# Fitting a minibinder to ribosomal protein uS7

How does a small helical protein cover exposed aromatic rings while also suiting the polar and charged groups around them? That is the problem posed by this site on uS7, a protein of the bacterial small ribosomal subunit. Burying a ring is generally favorable, but burying a charge without a partner is costly.

Target sequence: MRGKRAPKRDILPDPKYQSILLAKFVNYLMDSGKKTIAQDIVYGALENAAKKKGMDEIKLFEKVIETVRPAVEVRSRRVGGANYQVPMPVMGPRGNALAFRWLIEAARGRKGSAMKERLAAEFLDILEGVGGAMKKKEDTHRMAESNKAFAHFARRA

Starting binder, 69 residues: DPDLARINNLANGVEHMKPGEEREFRNLLRKFFGALSREDAKEFREVARRIMIPALLRIVEDVLDEVLQ

Predicted starting complex, target first:
């Protein structure tokens, strides 16, 4: 079944902030369909971080996502039954998805506090140019550069 | 190039590399650097120092030390 489908419509904007981007982030954080719990975590984190920075909550969130999204990643490409690891530019919604995932993973890996406090701490670290999601972005970029270097010098041999 | 593909696959997993995989990676790197001129291997080292994460750089420099001696 490979007929063309109509383009997917975007989800409804988040009811508190009227942001589609935030609604998507809530969906990534959600466990087992428990949207209200995910919303409480996200809203608490944004309010906490925004108050500390003196910023608008949605502007803070947008800045965090833009800061974390990568420009490049390494992806497996299958050619003739062999897998090749290829650095590729990251485009459009994929960049947001990676940023969401890395932020959530980094927050979940923090210790000693409620999830909304851990997520707020991660947001604040990102704004300072540090944090677990930033480390993941930086490592991803360096790995792409490493793959390019091996390929470049292989051609000189 | 199957060796290059395997080098990149192993490098991408360097932070979770098993001892057998590390031995394989080091062998592949010896072959890779051994096929380069001495000048190119030295240039590779300088590039690696700028761009590689520490876990990868440690292995790469160990092998380059062997090859460039």
């Amino acid at each position: 079944m490979r007929g063309k489908r109509a383009p997917k419509r975007d989800i409804l904007p988040d009811p508190k902030y009227q942001s589609i981007l935030l609604a998507k982030f809530v969906n990534y954080l959600m466990d087992s369909g428990k949207k209200t719990i995910a919303q409480d975590i996200v809203y608490g984190a944004l309010e906490n971080a925004a108050k500390k920075k003196g910023m608008d909550e949605i502007k803070l969130f947008e800045k965090v996502i833009e800061t974390v999204r990568p420009a490049v990643e390494v992806r497996s490409r299958r050619v003739g039954g062999a897998n090749y690891q290829v650095p590729m530019p990251v485009m459009g919604p994929r960049g947001n998805a990676l940023a969401f995932r890395w932020l959530i993973e980094a927050a979940r890996g923090r210790k000693g506090s409620a999830m909304k406090e851990r997520l707020a701490a991660e947001f604040l670290d990102i704004l300072e140019g540090v944090g677990g999601a930033m480390k993941k972005k930086e490592d991803t970029h360096r790995m792409a550069e490493s793959n390019k270097a091996f390929a470049h010098f292989a051609r000189r041999a | 190039d199957p060796d290059l593909a395997r080098i990149n696959n192993l490098a991408n997993g360097v932070e979770h590399m098993k001892p057998g995989e590390e031995r394989e990676f080091r062998n592949l790197l010896r072959k890779f650097f051994g096929a380069l001129s001495r000048e190119d291997a030295k240039e590779f080292r300088e590039v690696a120092r700028r761009i590689m994460i520490p876990a990868l750089l440690r292995i790469v420099e160990d092998v380059l030390d062997e090859v460039l001696q």

The site combines a target helix, bearing Phe150 and Phe153, with nearby strands that carry Val74, Tyr84 and Gln85. Residues numbered up to 69 here are the binder's, and all higher numbers are the target's. Every structure and binding outcome below is computed rather than measured. Each mutant is made from the current lead, the best design up to that point, and compared with it.

## 1. Positions 47, 56 and 60

Q: What happens when the binder takes Val47 to Glu, Leu56 to Ile and Val60 to Leu?

A: The predicted loss is large, so the starting design stays. Val47 rests against the target's Phe153, whereas Glu47 only grazes Ala149. Ile56 and Leu60 make firmer contact with Met143 and Phe150, respectively, but Asn12 loses its hydrogen bond to Asn147 and Asp40 leaves Phe153. A charge replacing a nonpolar ring contact is a plausible cause, though it is not tested alone.

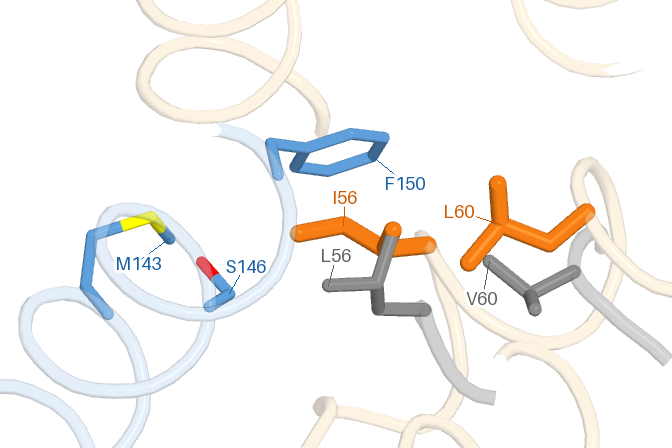
Leu56 to Ile and Val60 to Leu beside target Met143, Ser146 and Phe150, with old side chains gray, new ones orange and target residues blue. In every panel, a dashed line is a polar contact in that particular model; a bond that most other predictions lack is treated as absent in the text.

## 2. Position 52

Q: Can the binder's loop exchange one nonpolar residue for another, Met52 to Leu?

A: This mutant ranks lower and is set aside. Met52 reaches the target's Ser146 and Phe150, but Leu52 keeps only Ser146, and neighboring Ile53 loses Asp139 and Met143. Methionine's longer, unbranched chain probably fits where leucine cannot.

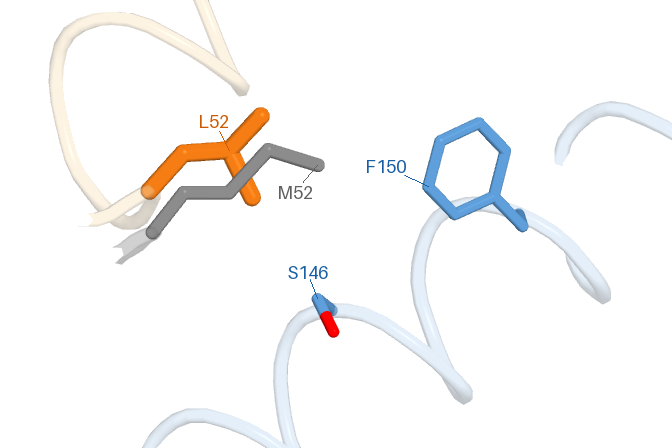
Met52 to Leu, with target Ser146 and Phe150.

## 3. Positions 5, 8 and 53

Q: How does the combination Ala5 to Leu, Asn8 to Leu and Ile53 to Arg fare?

A: Predicted binding is essentially unchanged, as is the current lead. Leu5 stays on the target's Tyr84. Leu8 gives up a hydrogen bond to Asn147 but still lies against it and adds Phe150. Arg53 retains isoleucine's neighbors, Asp139, Arg142 and Met143. The substitutions may each be neutral, or they may cancel.

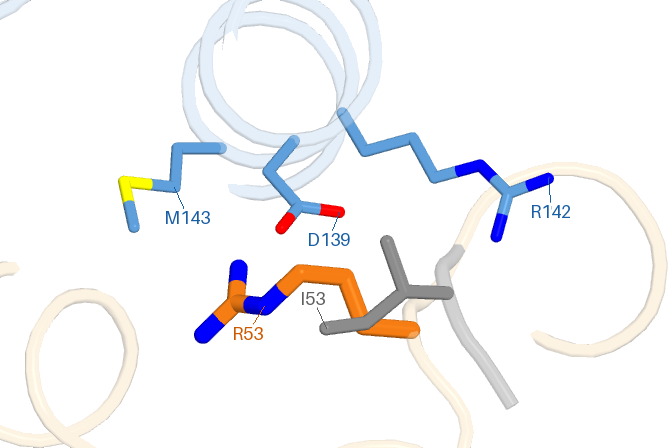
Ile53 to Arg, with target Asp139, Arg142 and Met143.

## 4. Position 15

Q: What does Glu15 to Ser, in a binder loop, do?

A: The mutant ranks about level and is not adopted. Glu15 lies near the target's like-charged Asp139, while Ser15 has no lasting contact. Removing that pairing brings no evident benefit, perhaps because water screens the charges.

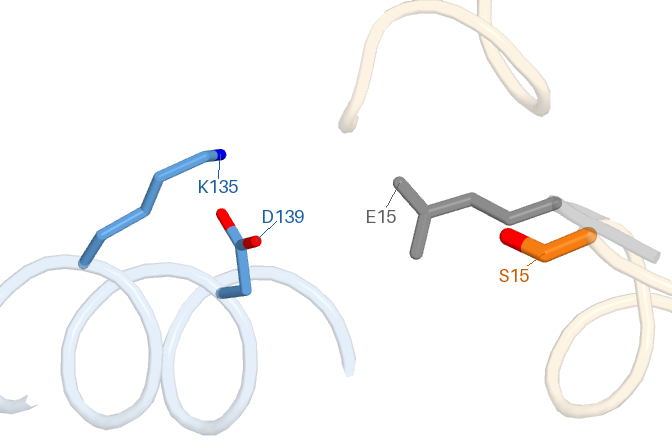
Glu15 to Ser, with target Lys135 and Asp139.

## 5. Position 11

Q: How does the binder's first helix respond to Ala11 to Met?

A: This is a predicted gain, and the mutant becomes the current lead. Alanine only brushes the target's Met143 and Phe150, but methionine settles against both, along with Ser146 and Asn147. Its flexible, nonpolar chain appears to fill space that alanine leaves empty. Nearby, Asn9 gains a hydrogen bond to the Asn83 backbone, while Leu4 loses Ala151 and Ala154, and Asn12 loses Met143.

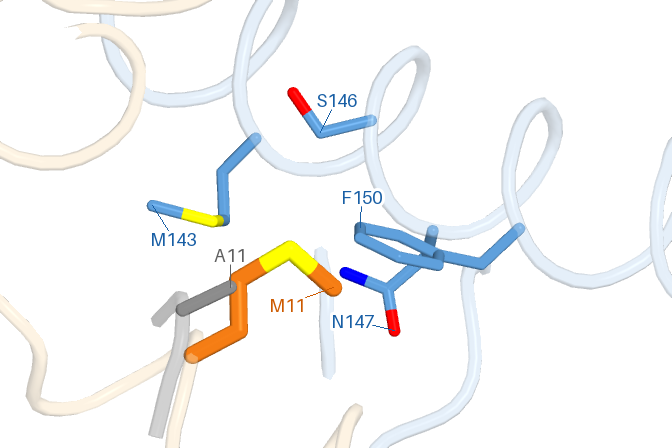
Ala11 to Met, with target Met143, Ser146, Asn147 and Phe150.

## 6. Positions 11, 36 and 51

Q: What follows from Met11 to Val, Leu36 to Thr and Ile51 to Arg?

A: By the model, this mutant is far less likely to bind, and it is dropped. It cannot be placed reliably, so its contacts are unknown. In the current lead, Met11 lies along the target helix, Leu36 covers Phe153 and Ala157, and Ile51 meets Glu145. Shorter side chains at 11 and 36 may leave gaps, but the blame cannot be divided.

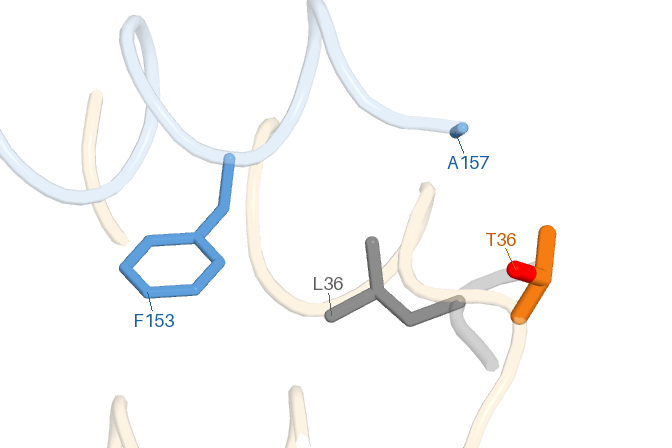
Leu36 to Thr, overlaid on the earlier design's pose, with target Phe153 and Ala157.

## 7. Position 43

Q: What is the effect of Glu43 to Asn in the third helix?

A: There is no clear predicted change, and the current lead stays. Asn43 keeps contact with the target's Phe153 but lacks the salt bridge to Arg156. That bridge seems dispensable, possibly because the binder's Asp40 still pairs with the same arginine.

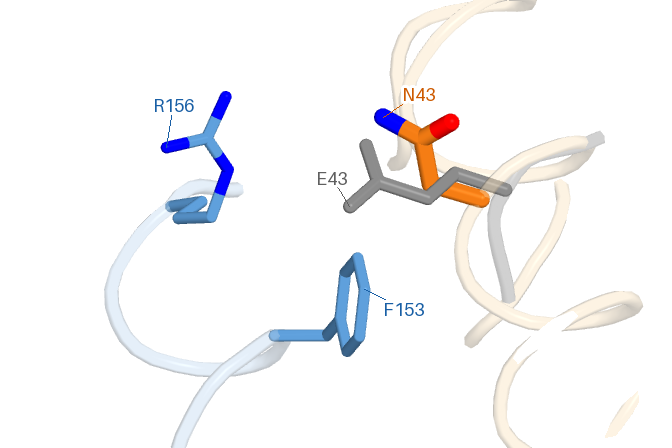
Glu43 to Asn, with target Phe153 and Arg156.

## 8. Positions 4, 5 and 56

Q: Where do Leu4 to Ser, Ala5 to Ile and Leu56 to Arg leave the design?

A: Predicted binding is sharply reduced, and none is kept. The model finds no dependable arrangement for the pair. Beforehand, Leu4 touches the target's Phe150, Ala5 meets Tyr84, and Leu56 skims Ser146. Serine removes nonpolar surface, and arginine may disturb the binder's own core, though both explanations are conjecture.

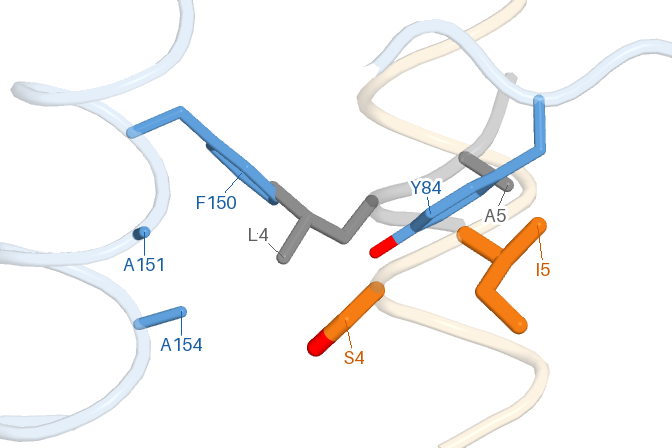
Leu4 to Ser and Ala5 to Ile, with target Tyr84, Phe150, Ala151 and Ala154.

## 9. Positions 4, 36 and 44

Q: What about Leu4 to Val, Leu36 to Arg and Phe44 to Leu?

A: The result is a much poorer predicted binder, which is discarded. Its position on the target is uncertain. All three original residues touch the target's rings: Leu4 at Phe150, Leu36 at Phe153 and Phe44 at both. Shrinking two and charging the third plausibly erodes that nonpolar cover.

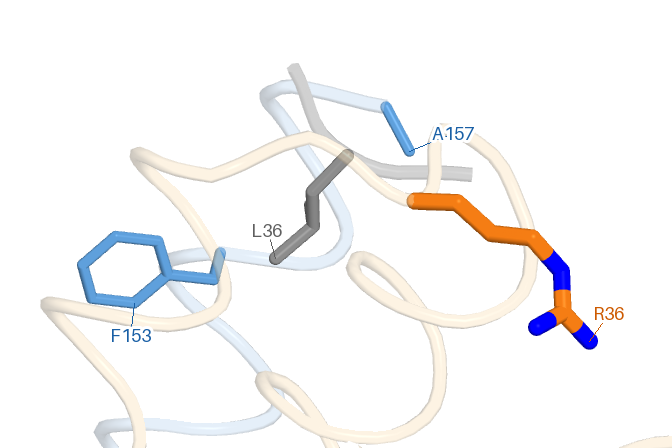
Leu36 to Arg, overlaid on the earlier design's pose, with target Phe153 and Ala157.

## 10. Positions 7, 33 and 51

Q: How do Ile7 to Val, Phe33 to Met and Ile51 to Met, all nonpolar exchanges, compare?

A: The mutant ranks far lower, so the current lead stands. Val7 keeps the target's Phe150, but Met33 loses it, and Met11 slips off Met143 and Ser146. Met51 stays on Glu145 and adds a backbone hydrogen bond to Arg142, and further hydrogen bonds form from the first helix. These apparently cannot make up for poorer packing.

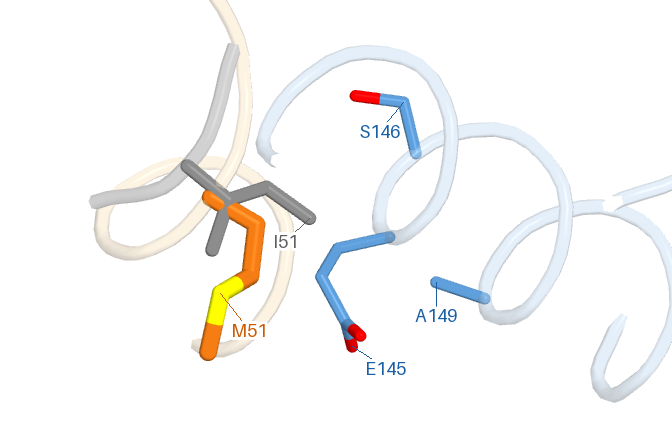
Ile51 to Met, with target Glu145, Ser146 and Ala149.

## 11. Positions 29, 44 and 53

Q: What comes of Leu29 to Met, Phe44 to Tyr and Ile53 to His?

A: A large predicted loss rules this mutant out. Met29 and Tyr44 both lose the target's Phe150, though Tyr44 holds Phe153. His53 keeps Asp139 but leaves Arg142 and Met143, and Met11 also loses Met143. Uncovering Phe150 may be the main cost, but no substitution is isolated.

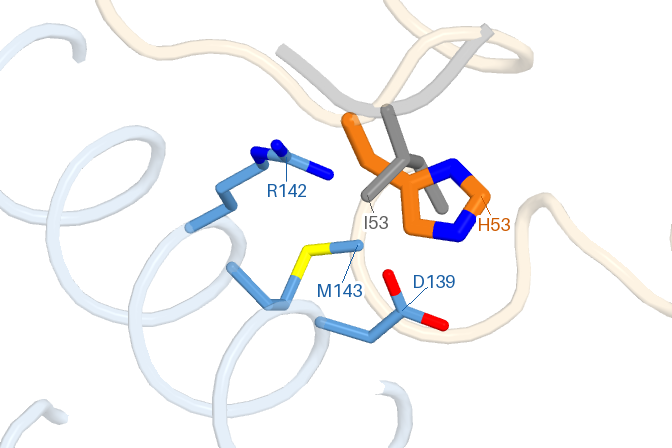
Ile53 to His, with target Asp139, Arg142 and Met143.

## 12. Positions 6, 35 and 53

Q: How does the binder do with Arg6 to Lys, Ala35 to Lys and Ile53 to Gly?

A: Predicted binding is reduced, and the mutant is not retained. Position 6 has no stable target contact either way, and 35 only skims Ala157. The clearest change is at 53, where glycine loses Asp139 and Met143 and scarcely reaches Arg142. Since arginine keeps those contacts in mutant 3, a side chain that spans them may matter more than its polarity.

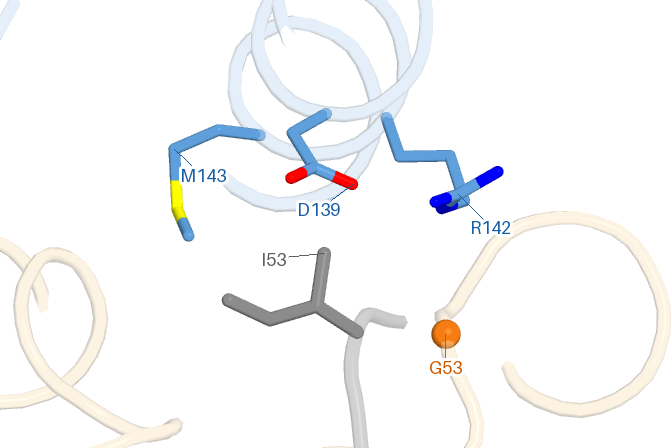
Ile53 to Gly, with target Asp139, Arg142 and Met143.

## 13. Positions 40, 43 and 51

Q: What happens to the design with Asp40 to Thr, Glu43 to Leu and Ile51 to Met?

A: It ranks far lower, and the current lead remains. No trustworthy complex emerges. Both acids that pair with the target's Arg156 are gone, which may cost more than losing Glu43 alone. However, Met51, replacing the isoleucine beside Glu145, also appears in mutant 10 and could contribute.

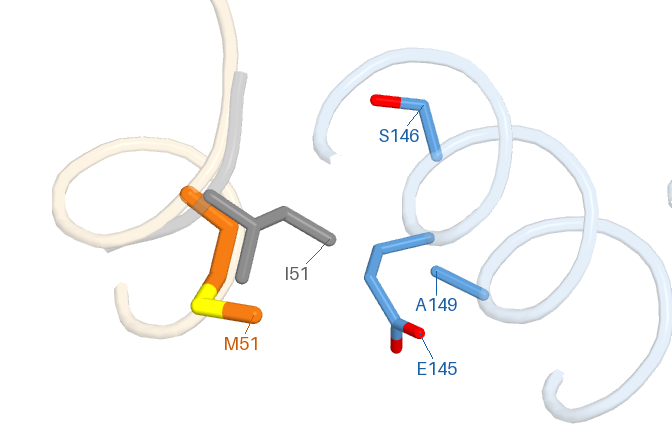
Ile51 to Met, overlaid on the earlier design's pose, with target Glu145, Ser146 and Ala149.

## 14. Positions 12, 35 and 65

Q: What do Asn12 to Gln, Ala35 to Lys and Asp65 to Lys do together?

A: They give a better predicted binder, which becomes the current lead. The longer Gln12 loses asparagine's hydrogen bond to the target's Gln85, but stays against that residue and also reaches Val74. Lys35 still only skims Ala157, and position 65 has no lasting target contact. The added reach could explain the gain, but so could the lysines' effects on charge or helix stability.

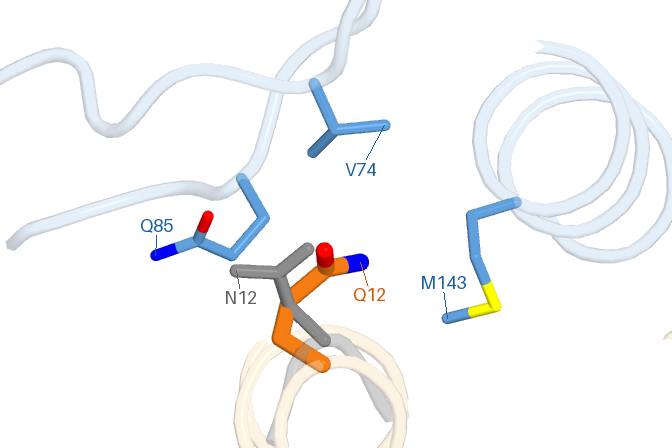
Asn12 to Gln, with target Val74, Gln85 and Met143.

## 15. Positions 4, 7 and 8

Q: How does the first helix take Leu4 to Ile, Ile7 to Leu and Asn8 to Leu?

A: Predicted binding is improved, and all three carry forward. Leu8 lies against the target's Asn147 and Phe150, where Asn8 had been touching Gln85. Leu7 keeps Phe150, while Ile4 leaves it and just brushes Tyr84. Phe33 also loses Phe150, and the Asp1 backbone gains a hydrogen bond to Tyr84. Leu8 suits the ring chemically, but it is also present in mutant 3, which shows no gain, so the credit belongs to the set.

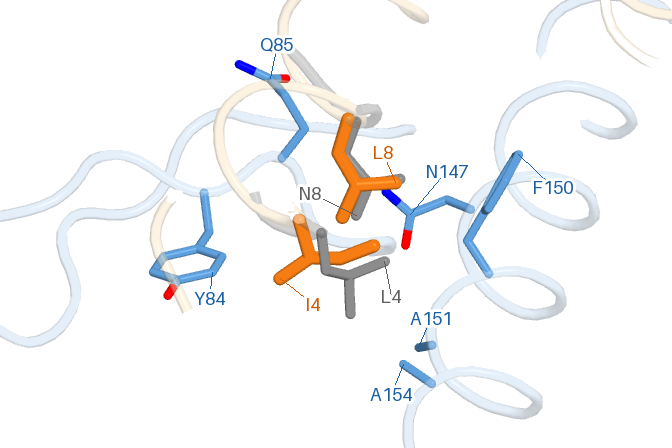
Asn8 to Leu and Leu4 to Ile, with target Tyr84, Gln85, Asn147, Phe150, Ala151 and Ala154.

## 16. Positions 4, 7 and 35

Q: What results from Ile4 to Leu, Leu7 to Asp and Lys35 to Arg?

A: The model makes this mutant much less likely to bind, so it goes no further. It has no reliable placement. Leu4 restores a residue that earlier leads carry, and Arg35 keeps a positive charge at the edge near the target's Ala157. Suspicion therefore falls on Asp7, which replaces a nonpolar contact to Phe150 with a charge, though it is not tested alone.

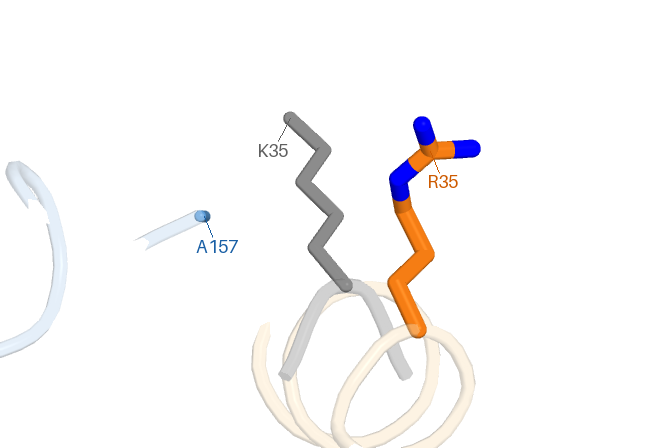
Lys35 to Arg, overlaid on the earlier design's pose, with target Ala157.

## 17. Position 5

Q: What does Ala5 to His do in the first helix?

A: The mutant ranks about the same, and alanine stays. Both residues touch the target's Tyr84, but with histidine the hydrogen bond from the Asp1 backbone to Tyr84 disappears. The position seems to have room for a larger side chain without rewarding it.

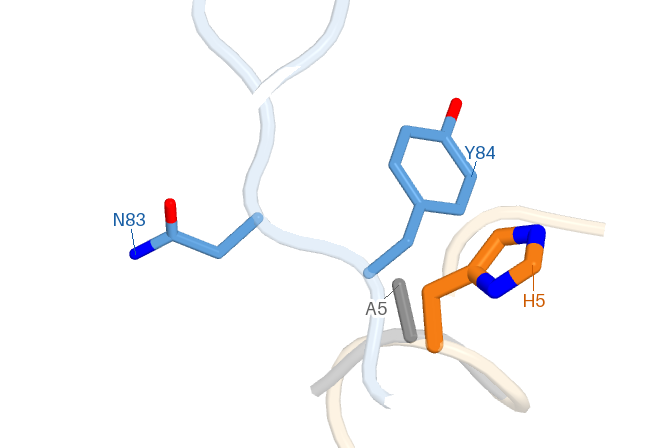
Ala5 to His, with target Asn83 and Tyr84.

## What this target wants from a binder

The best design is mutant 15, which ranks far above the start and has a confidently predicted interface. It carries Leu4 to Ile, Ile7 to Leu, Asn8 to Leu, Ala11 to Met, Asn12 to Gln, Ala35 to Lys and Asp65 to Lys.

Final sequence: DPDIARLLNLMQGVEHMKPGEEREFRNLLRKFFGKLSREDAKEFREVARRIMIPALLRIVEDVLKEVLQ

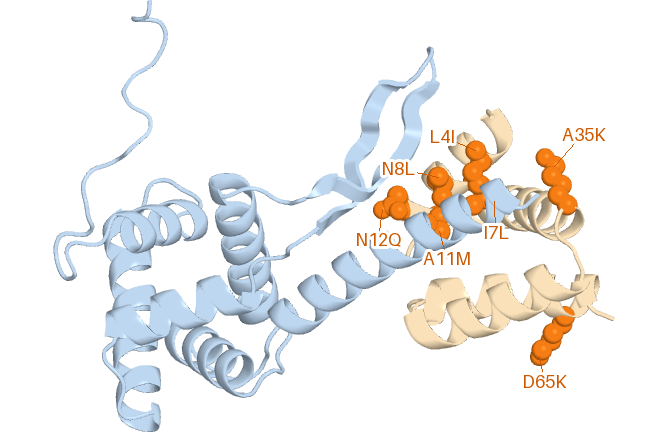
The whole final complex, with the target pale blue, the binder pale orange and side chains that differ from the start as orange spheres.

The predictions favor close nonpolar cover of the target's Phe150 and Phe153. The binder's Leu7, Leu8, Met11, Leu29 and Met52 surround Phe150, Leu36 covers Phe153, and Phe32 and Phe44 bridge both. The most direct evidence supports long, flexible methionines at 11 and 52, since each position is tested alone.

Around this center, the predictions favor a substantial side chain at 53, such as isoleucine, spanning Asp139, Arg142 and Met143. They also suggest keeping Ile51 beside Glu145 and at least one acid facing Arg156. Toward the strands, the best design has Asn9 hydrogen-bonding to Asn83 and Gln85, and Gln12 reaching Val74. Positions 5, 15 and 43 tolerate the single substitutions tried.

Large predicted losses accompany charges at binder positions 7, 36, 47 and 56, and mutants that strip cover from Phe150, even when new hydrogen bonds form. These warnings come from combined substitutions, so they mark patterns to avoid without fixing the cost of any one residue.